The site on Protein LST7 from Saccharomyces cerevisiae posed a mixed chemical problem. An antibody had to satisfy the exposed backbone of a strand, cover nonpolar side chains and accommodate loops in which acidic and basic groups lay close together.

Target sequence: MSSTVISLAHFCDKHGPRIISVTQSAEKGTLGEELLVPDYPTESYCESCLLQFPEESTRSMRCFIEDVPFITTQYSSIRYQLLNSIIKRAFSEETMIYDNMPFIFFDDLRGLNLVIGFKLYDENARGNERRYCFILTVDSRSHDDSMKMLSEHWNFIIGGFDKMIAYIKNIHKSEFLGKNKTVENNLETLNNNAFIGSYLRANKSKFGRNLVSLTDDKFLFVRIHKWNSFLLHTVMNENKLP

Starting antibody Fv: VH: QITLKESGPTLVKPTQTLTLTCTFSGFSLSTSGVSVSWIRQPPGKALEWLASIYWDRSKYNNPSLKSRLTVTKDTSKNQVVLTMTNMDPVDTATYYCARLQDYTYFDSWGQGTLVTVSS VL: DIQMTQSPSSLSTSVGDRVTITCRASQGISSYLAWYQQKPGKAPKLLIYEASSLQSGVASRFSGSGSGTDFTFTISSLQPEDVATYFCQQFYSYPRTFGQGTKLEIK

All structures, and all judgments of whether binding rose, fell or held, were computed rather than measured. Binder residues are marked heavy or light, and numbering is sequential along each chain.

## Candidate 1: three substitutions across both chains

This candidate combined S to T at heavy position 30, Q to E at heavy position 101 and Q to E at light position 55. Heavy S30, in CDR-H1, lay against target F64 and hydrogen-bonded through its backbone to target R62. Heavy Q101 grazed target K226, and light Q55 had no lasting contact.

Applied to this binder, the set was predicted to be neutral for binding, and the starting design remained the current lead. Heavy T30 kept both contacts and also reached target L31, while neither glutamate found a salt bridge.

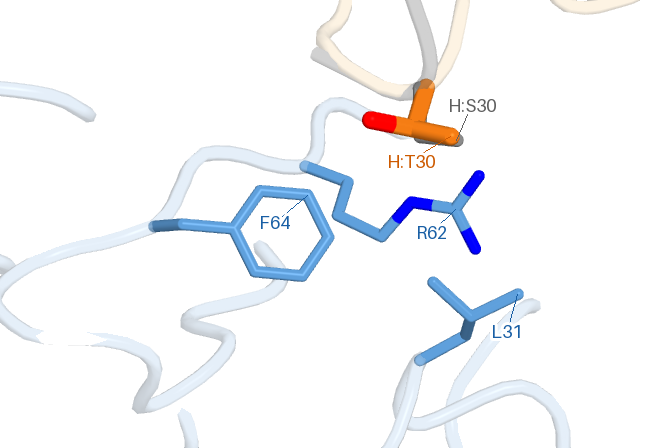
S to T at heavy position 30, with the old side chain gray, the new one orange and target L31, R62 and F64 blue. In every panel, a dashed line is a polar contact in that particular model; the text follows the consensus of the predictions, so the two can differ.

## Candidate 2: leucine in CDR-L3

Y to L at light position 94 replaced a ring that rested on target E55.

When binding was modelled, the result was a loss relative to the current lead. Leucine still touched target E55, but contacts shifted elsewhere. Heavy Y54 and W55 gained hydrogen bonds, while light Y32 lost its bond to the target K218 backbone and heavy S32 and D102 lost some packing. The tyrosine may have helped seat the two chains.

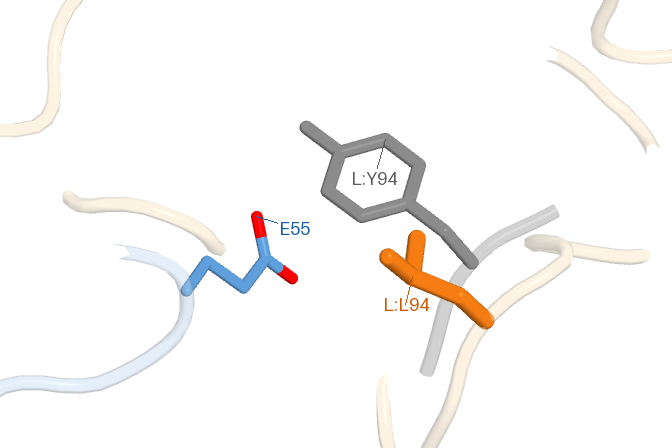
Y to L at light position 94, beside target E55.

## Candidate 3: a longer acid in CDR-H2

D to E at heavy position 56 lengthened a side chain that sat near the like charge of target E56.

In this variant, the predicted bond with the target was slightly stronger, and it became the current lead. The glutamate only brushed target T58, and the close approach of the two acids was gone. The extra methylene probably eased their repulsion.

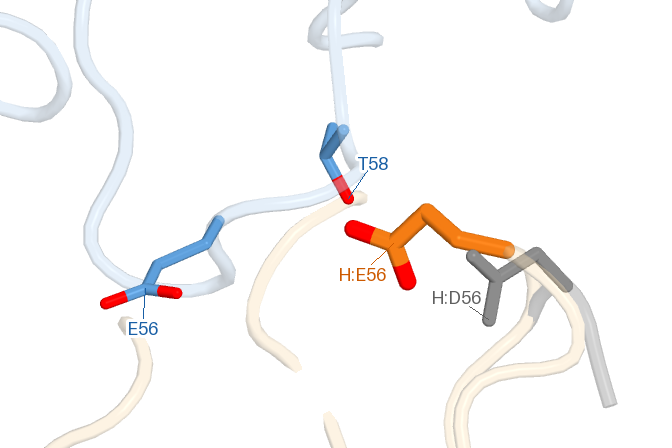
D to E at heavy position 56, with target E56 and T58.

## Candidate 4: proline in CDR-H3

Q to P at heavy position 101 changed a residue in only marginal contact with target K226.

The computed verdict was greatly reduced binding, and the complex could not be placed reliably. Since glutamate had been tolerated here, proline's constrained backbone and missing amide hydrogen may have distorted the loop carrying heavy D102, Y103 and T104.

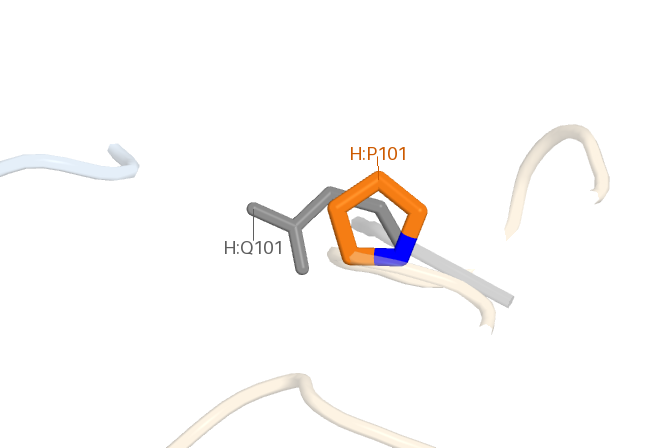
Q to P at heavy position 101, with the old binder laid onto the new pose.

## Candidate 5: two aromatic substitutions

S to F at heavy position 32 came with F to Y at light position 91. Heavy S32 nestled against target M61 and R62, bonding to the latter's backbone through both its own backbone and its hydroxyl. Light F91 lay against target F219.

Relative to the current lead, predicted affinity was sharply lowered. No trustworthy pose emerged to explain why. Crowding at the strand was plausible, but neither substitution was tested alone.

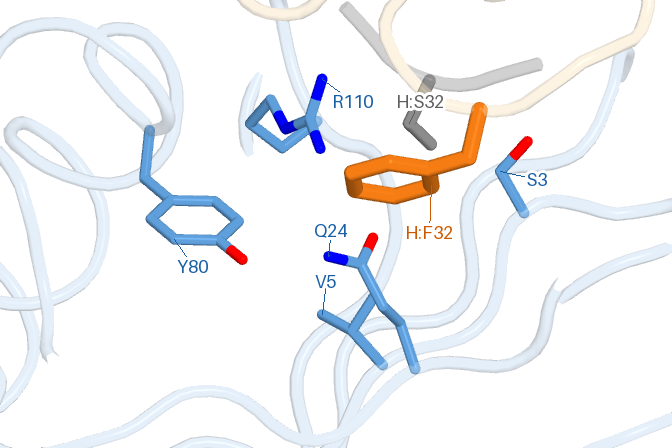
S to F at heavy position 32, with the old binder laid onto the new pose and target S3, V5, Q24, Y80 and R110 drawn.

## Candidate 6: two peripheral serines

S to R at heavy position 58 was paired with S to N at light position 30. The heavy serine skimmed target S57 and T58, and the light one, in CDR-L1, scarcely reached target D216.

Modelled binding was judged better, and both substitutions entered the current lead. Heavy R58 packed against and hydrogen-bonded to target S57, while light N30 bonded to the backbone and side chain of target D216. Longer polar groups apparently bridged gaps that serine could not, though their separate shares were unknown.

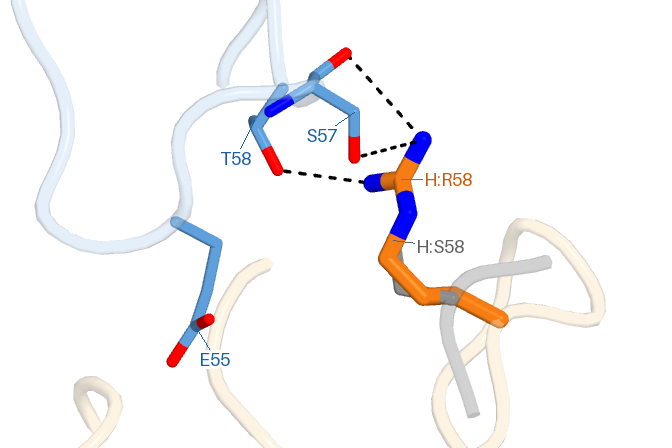
S to R at heavy position 58, with target E55, S57 and T58.

## Candidate 7: exchanging basic residues

R to K at heavy position 58 replaced the arginine that engaged target S57.

This substitution was predicted to be neutral for binding and was not kept. Lysine turned toward target E55 and E56, bonding to the former's backbone. Heavy E56 and Y103 gained hydrogen bonds and light N30 lost one. This target loop seemed to offer alternative partners to either long, basic side chain.

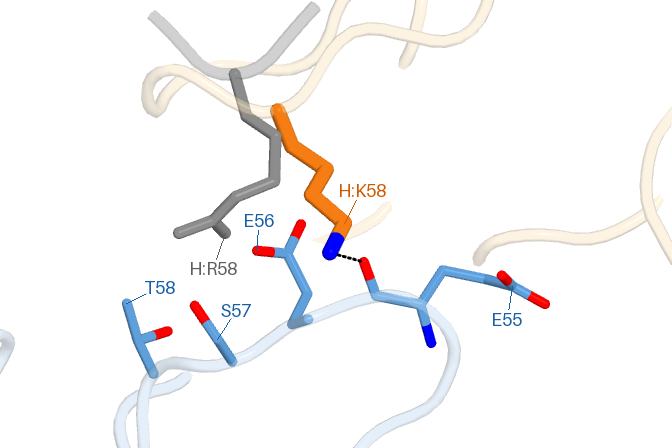
R to K at heavy position 58, with target E55, E56, S57 and T58.

## Candidate 8: tryptophan and histidine

S to W at heavy position 32 and R to H at heavy position 58 altered the serine bonded to the target R62 backbone and the arginine bonded to target S57.

The result for predicted binding was a large loss against the current lead. Histidine stayed on target S57, and tryptophan reached target F53, P54 and V222. However, the serine's hydroxyl bond vanished, and heavy W55, Y60 and D102 each lost a packing contact. The bulky ring may have displaced its neighbours, although histidine could have contributed.

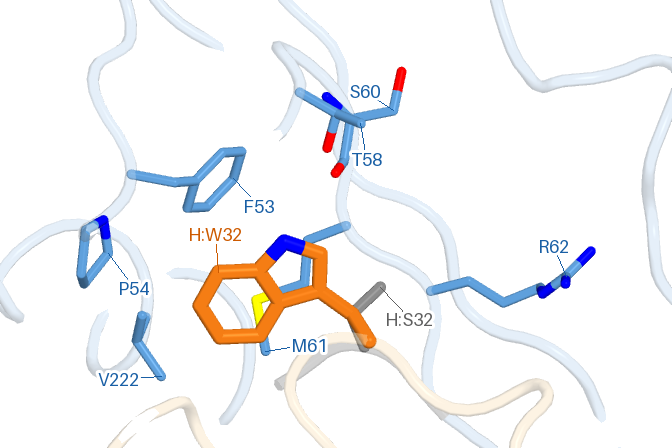
S to W at heavy position 32, among target F53, P54, S60, M61, R62 and V222.

## Candidate 9: heavy positions 30, 58 and 59

The heavy chain received S to R at position 30, R to K at position 58 and K to T at position 59. The serine had contacted target R62 and F64, the arginine target S57, and the lysine nothing consistently.

The modelled bond with the target was about as strong as in the current lead, which stayed. Heavy R30 merely kept the serine's contacts, heavy K58 formed a salt bridge with target E55, and heavy T59 found no partner. Light Y94 slipped off target E55, so gains and losses may have cancelled.

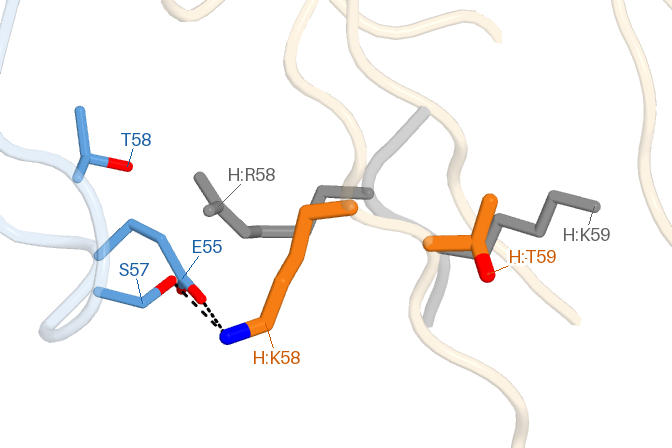
R to K at heavy position 58 and K to T at heavy position 59, with target E55, S57 and T58.

## Candidate 10: heavy positions 30 and 58

S to R at heavy position 30 and R to K at heavy position 58 recurred with heavy K59 intact. The serine had again touched target R62 and F64, and the arginine target S57.

The predicted verdict was improved binding, making this the current lead. Heavy R30 added a salt bridge to target D67, and heavy K58 hydrogen-bonded to target T58. Because the lysine alone had been neutral, the arginine's reach to that acid likely supplied the gain. Comparison with candidate 9 implied a cost for threonine at heavy position 59.

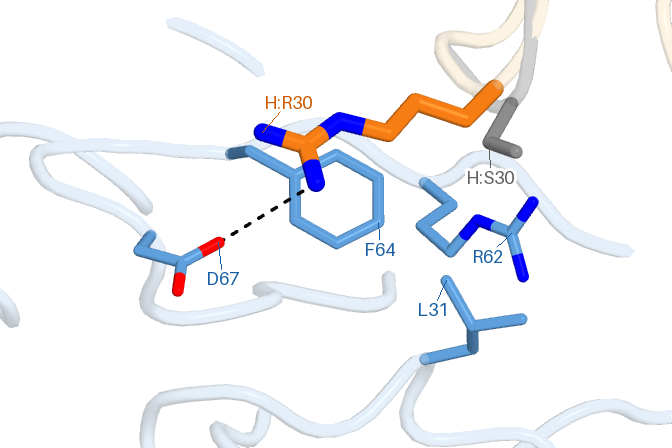
S to R at heavy position 30, with target L31, R62, F64 and D67.

## Candidate 11: heavy positions 57, 59 and 108

R to D at heavy position 57, K to T at heavy position 59 and S to Y at heavy position 108 all changed residues without stable target contacts.

Expected affinity was slightly lowered relative to the current lead. None of the new residues engaged the target, but heavy R30 lost its bridge to target D67. A new bridge from light R96 to target E55 perhaps partly compensated.

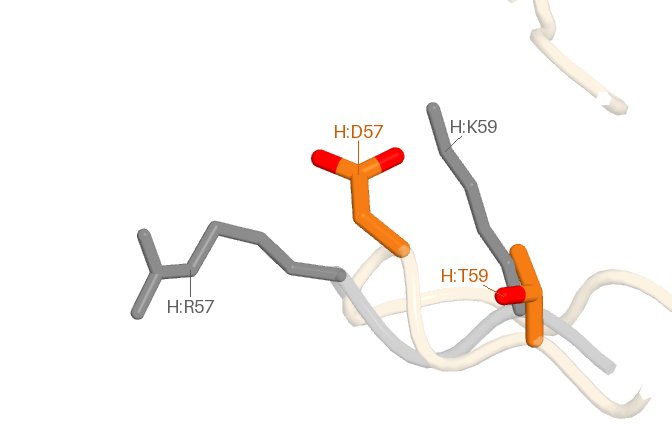
R to D at heavy position 57 and K to T at heavy position 59.

## Candidate 12: serine and threonine

R to S at heavy position 30 replaced the partner of target D67, and K to T at heavy position 59 changed a residue with no steady partner.

Computed binding was judged worse than the current lead's. Serine retained target R62 and F64 but not the salt bridge. This supported a role for the arginine, though the threonine probably shared the blame.

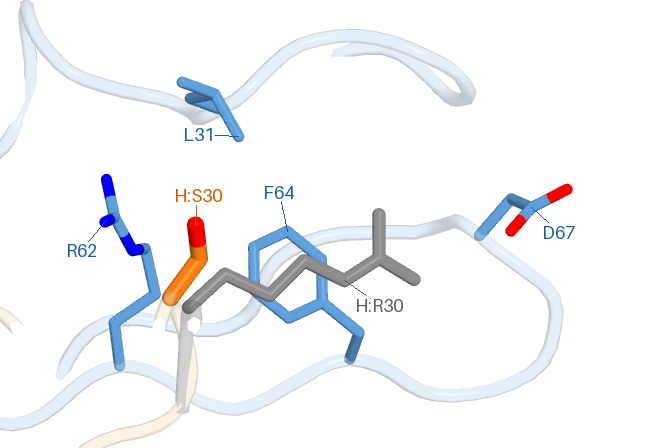
R to S at heavy position 30, with target L31, R62, F64 and D67.

## Candidate 13: an acid in CDR-L2

Q to E at light position 55, where glutamine made no persistent contact, now appeared alone.

It was predicted to be neutral for binding and was not carried forward. Glutamate also stayed unengaged, presumably too far from the target for its charge to matter.

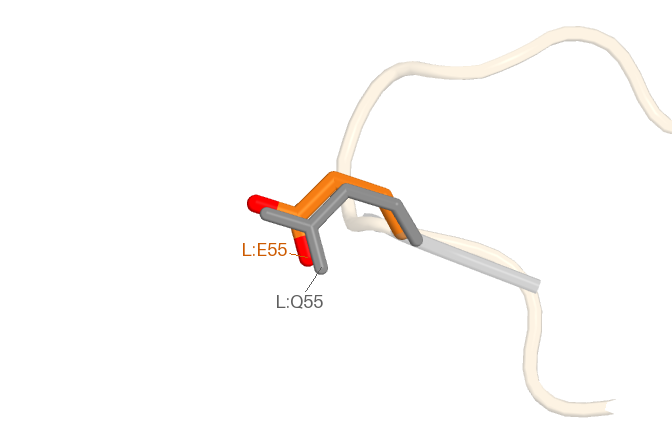
Q to E at light position 55.

## Candidate 14: glycine and threonine in CDR-H2

R to G at heavy position 57 and K to T at heavy position 59 removed two positive charges, neither in regular contact with the target.

Modelled binding showed a loss relative to the current lead. The replacements found no partners either. Despite some new contacts nearby, heavy R30 lost target D67 and heavy Y60 lost target E55. Altered loop shape or weaker attraction to this acidic region could have been responsible.

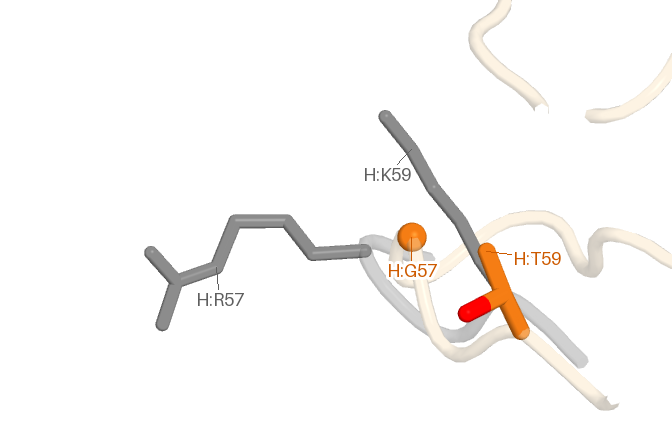
R to G at heavy position 57 and K to T at heavy position 59.

## Candidate 15: neighbours in CDR-H1

R to A at heavy position 30 accompanied T to N at heavy position 31. The arginine had held target R62, F64 and D67, and the threonine rested on target C63.

The predicted bond with the target was far weaker than in the current lead. Heavy A30 bonded to the target G32 backbone, heavy N31 made only glancing contacts, and heavy S32 lost its hydrogen bonds to target R62. Together, the substitutions appeared to let the loop slide off the strand.

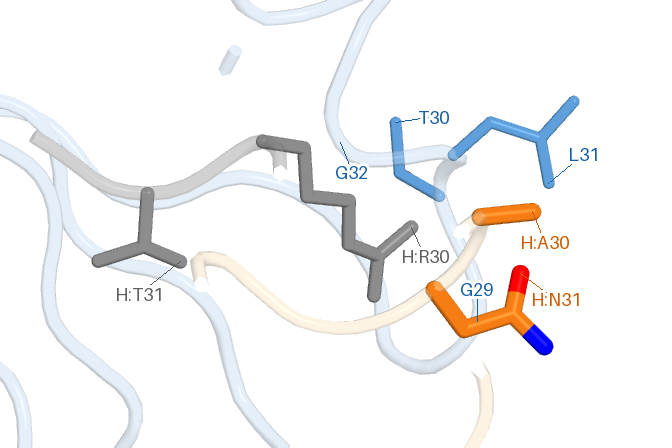
R to A at heavy position 30 and T to N at heavy position 31, with the old binder laid onto the new pose near target G29, T30, L31 and G32.

## What the predictions favored

Candidate 10 was the best overall, with far better predicted binding than the start. It carried heavy R30, E56 and K58 and light N30.

Final sequence: VH: QITLKESGPTLVKPTQTLTLTCTFSGFSLRTSGVSVSWIRQPPGKALEWLASIYWERKKYNNPSLKSRLTVTKDTSKNQVVLTMTNMDPVDTATYYCARLQDYTYFDSWGQGTLVTVSS VL: DIQMTQSPSSLSTSVGDRVTITCRASQGINSYLAWYQQKPGKAPKLLIYEASSLQSGVASRFSGSGSGTDFTFTISSLQPEDVATYFCQQFYSYPRTFGQGTKLEIK

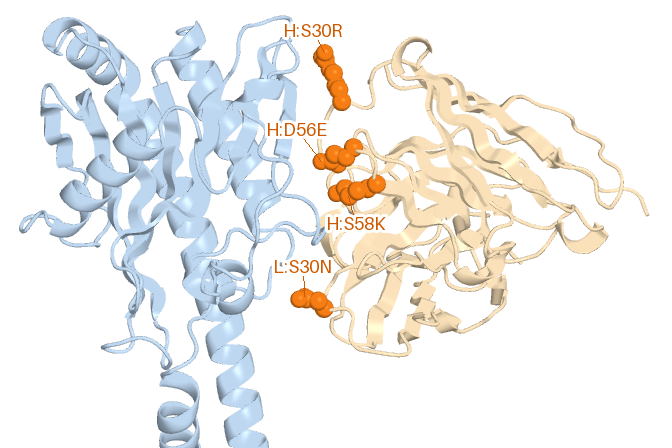
The final complex, with the target pale blue, the binder pale orange and side chains that differ from the start as orange spheres.

The predictions favored a CDR-H1 held along the target strand, with heavy T31 on target C63, a small hydroxyl-bearing heavy S32 bonded to target R62, and a long, basic heavy R30 reaching target D67. In CDR-H2 they slightly preferred glutamate to aspartate at heavy position 56 and accepted arginine or lysine at heavy position 58. Light N30 supplied an amide for target D216.

Light Y32 and F91 and heavy T104 covered target F219, while heavy W55 and Y103 laid rings against target L36 and V222, respectively. The acids heavy D102 and light E50 paired with target K226 and R223, though neither was varied.

The predictions argued against proline at heavy position 101, leucine at light position 94 and threonine at heavy position 59. Large rings at heavy position 32 and removal of heavy R57 also looked best avoided, although both were tried only alongside other substitutions.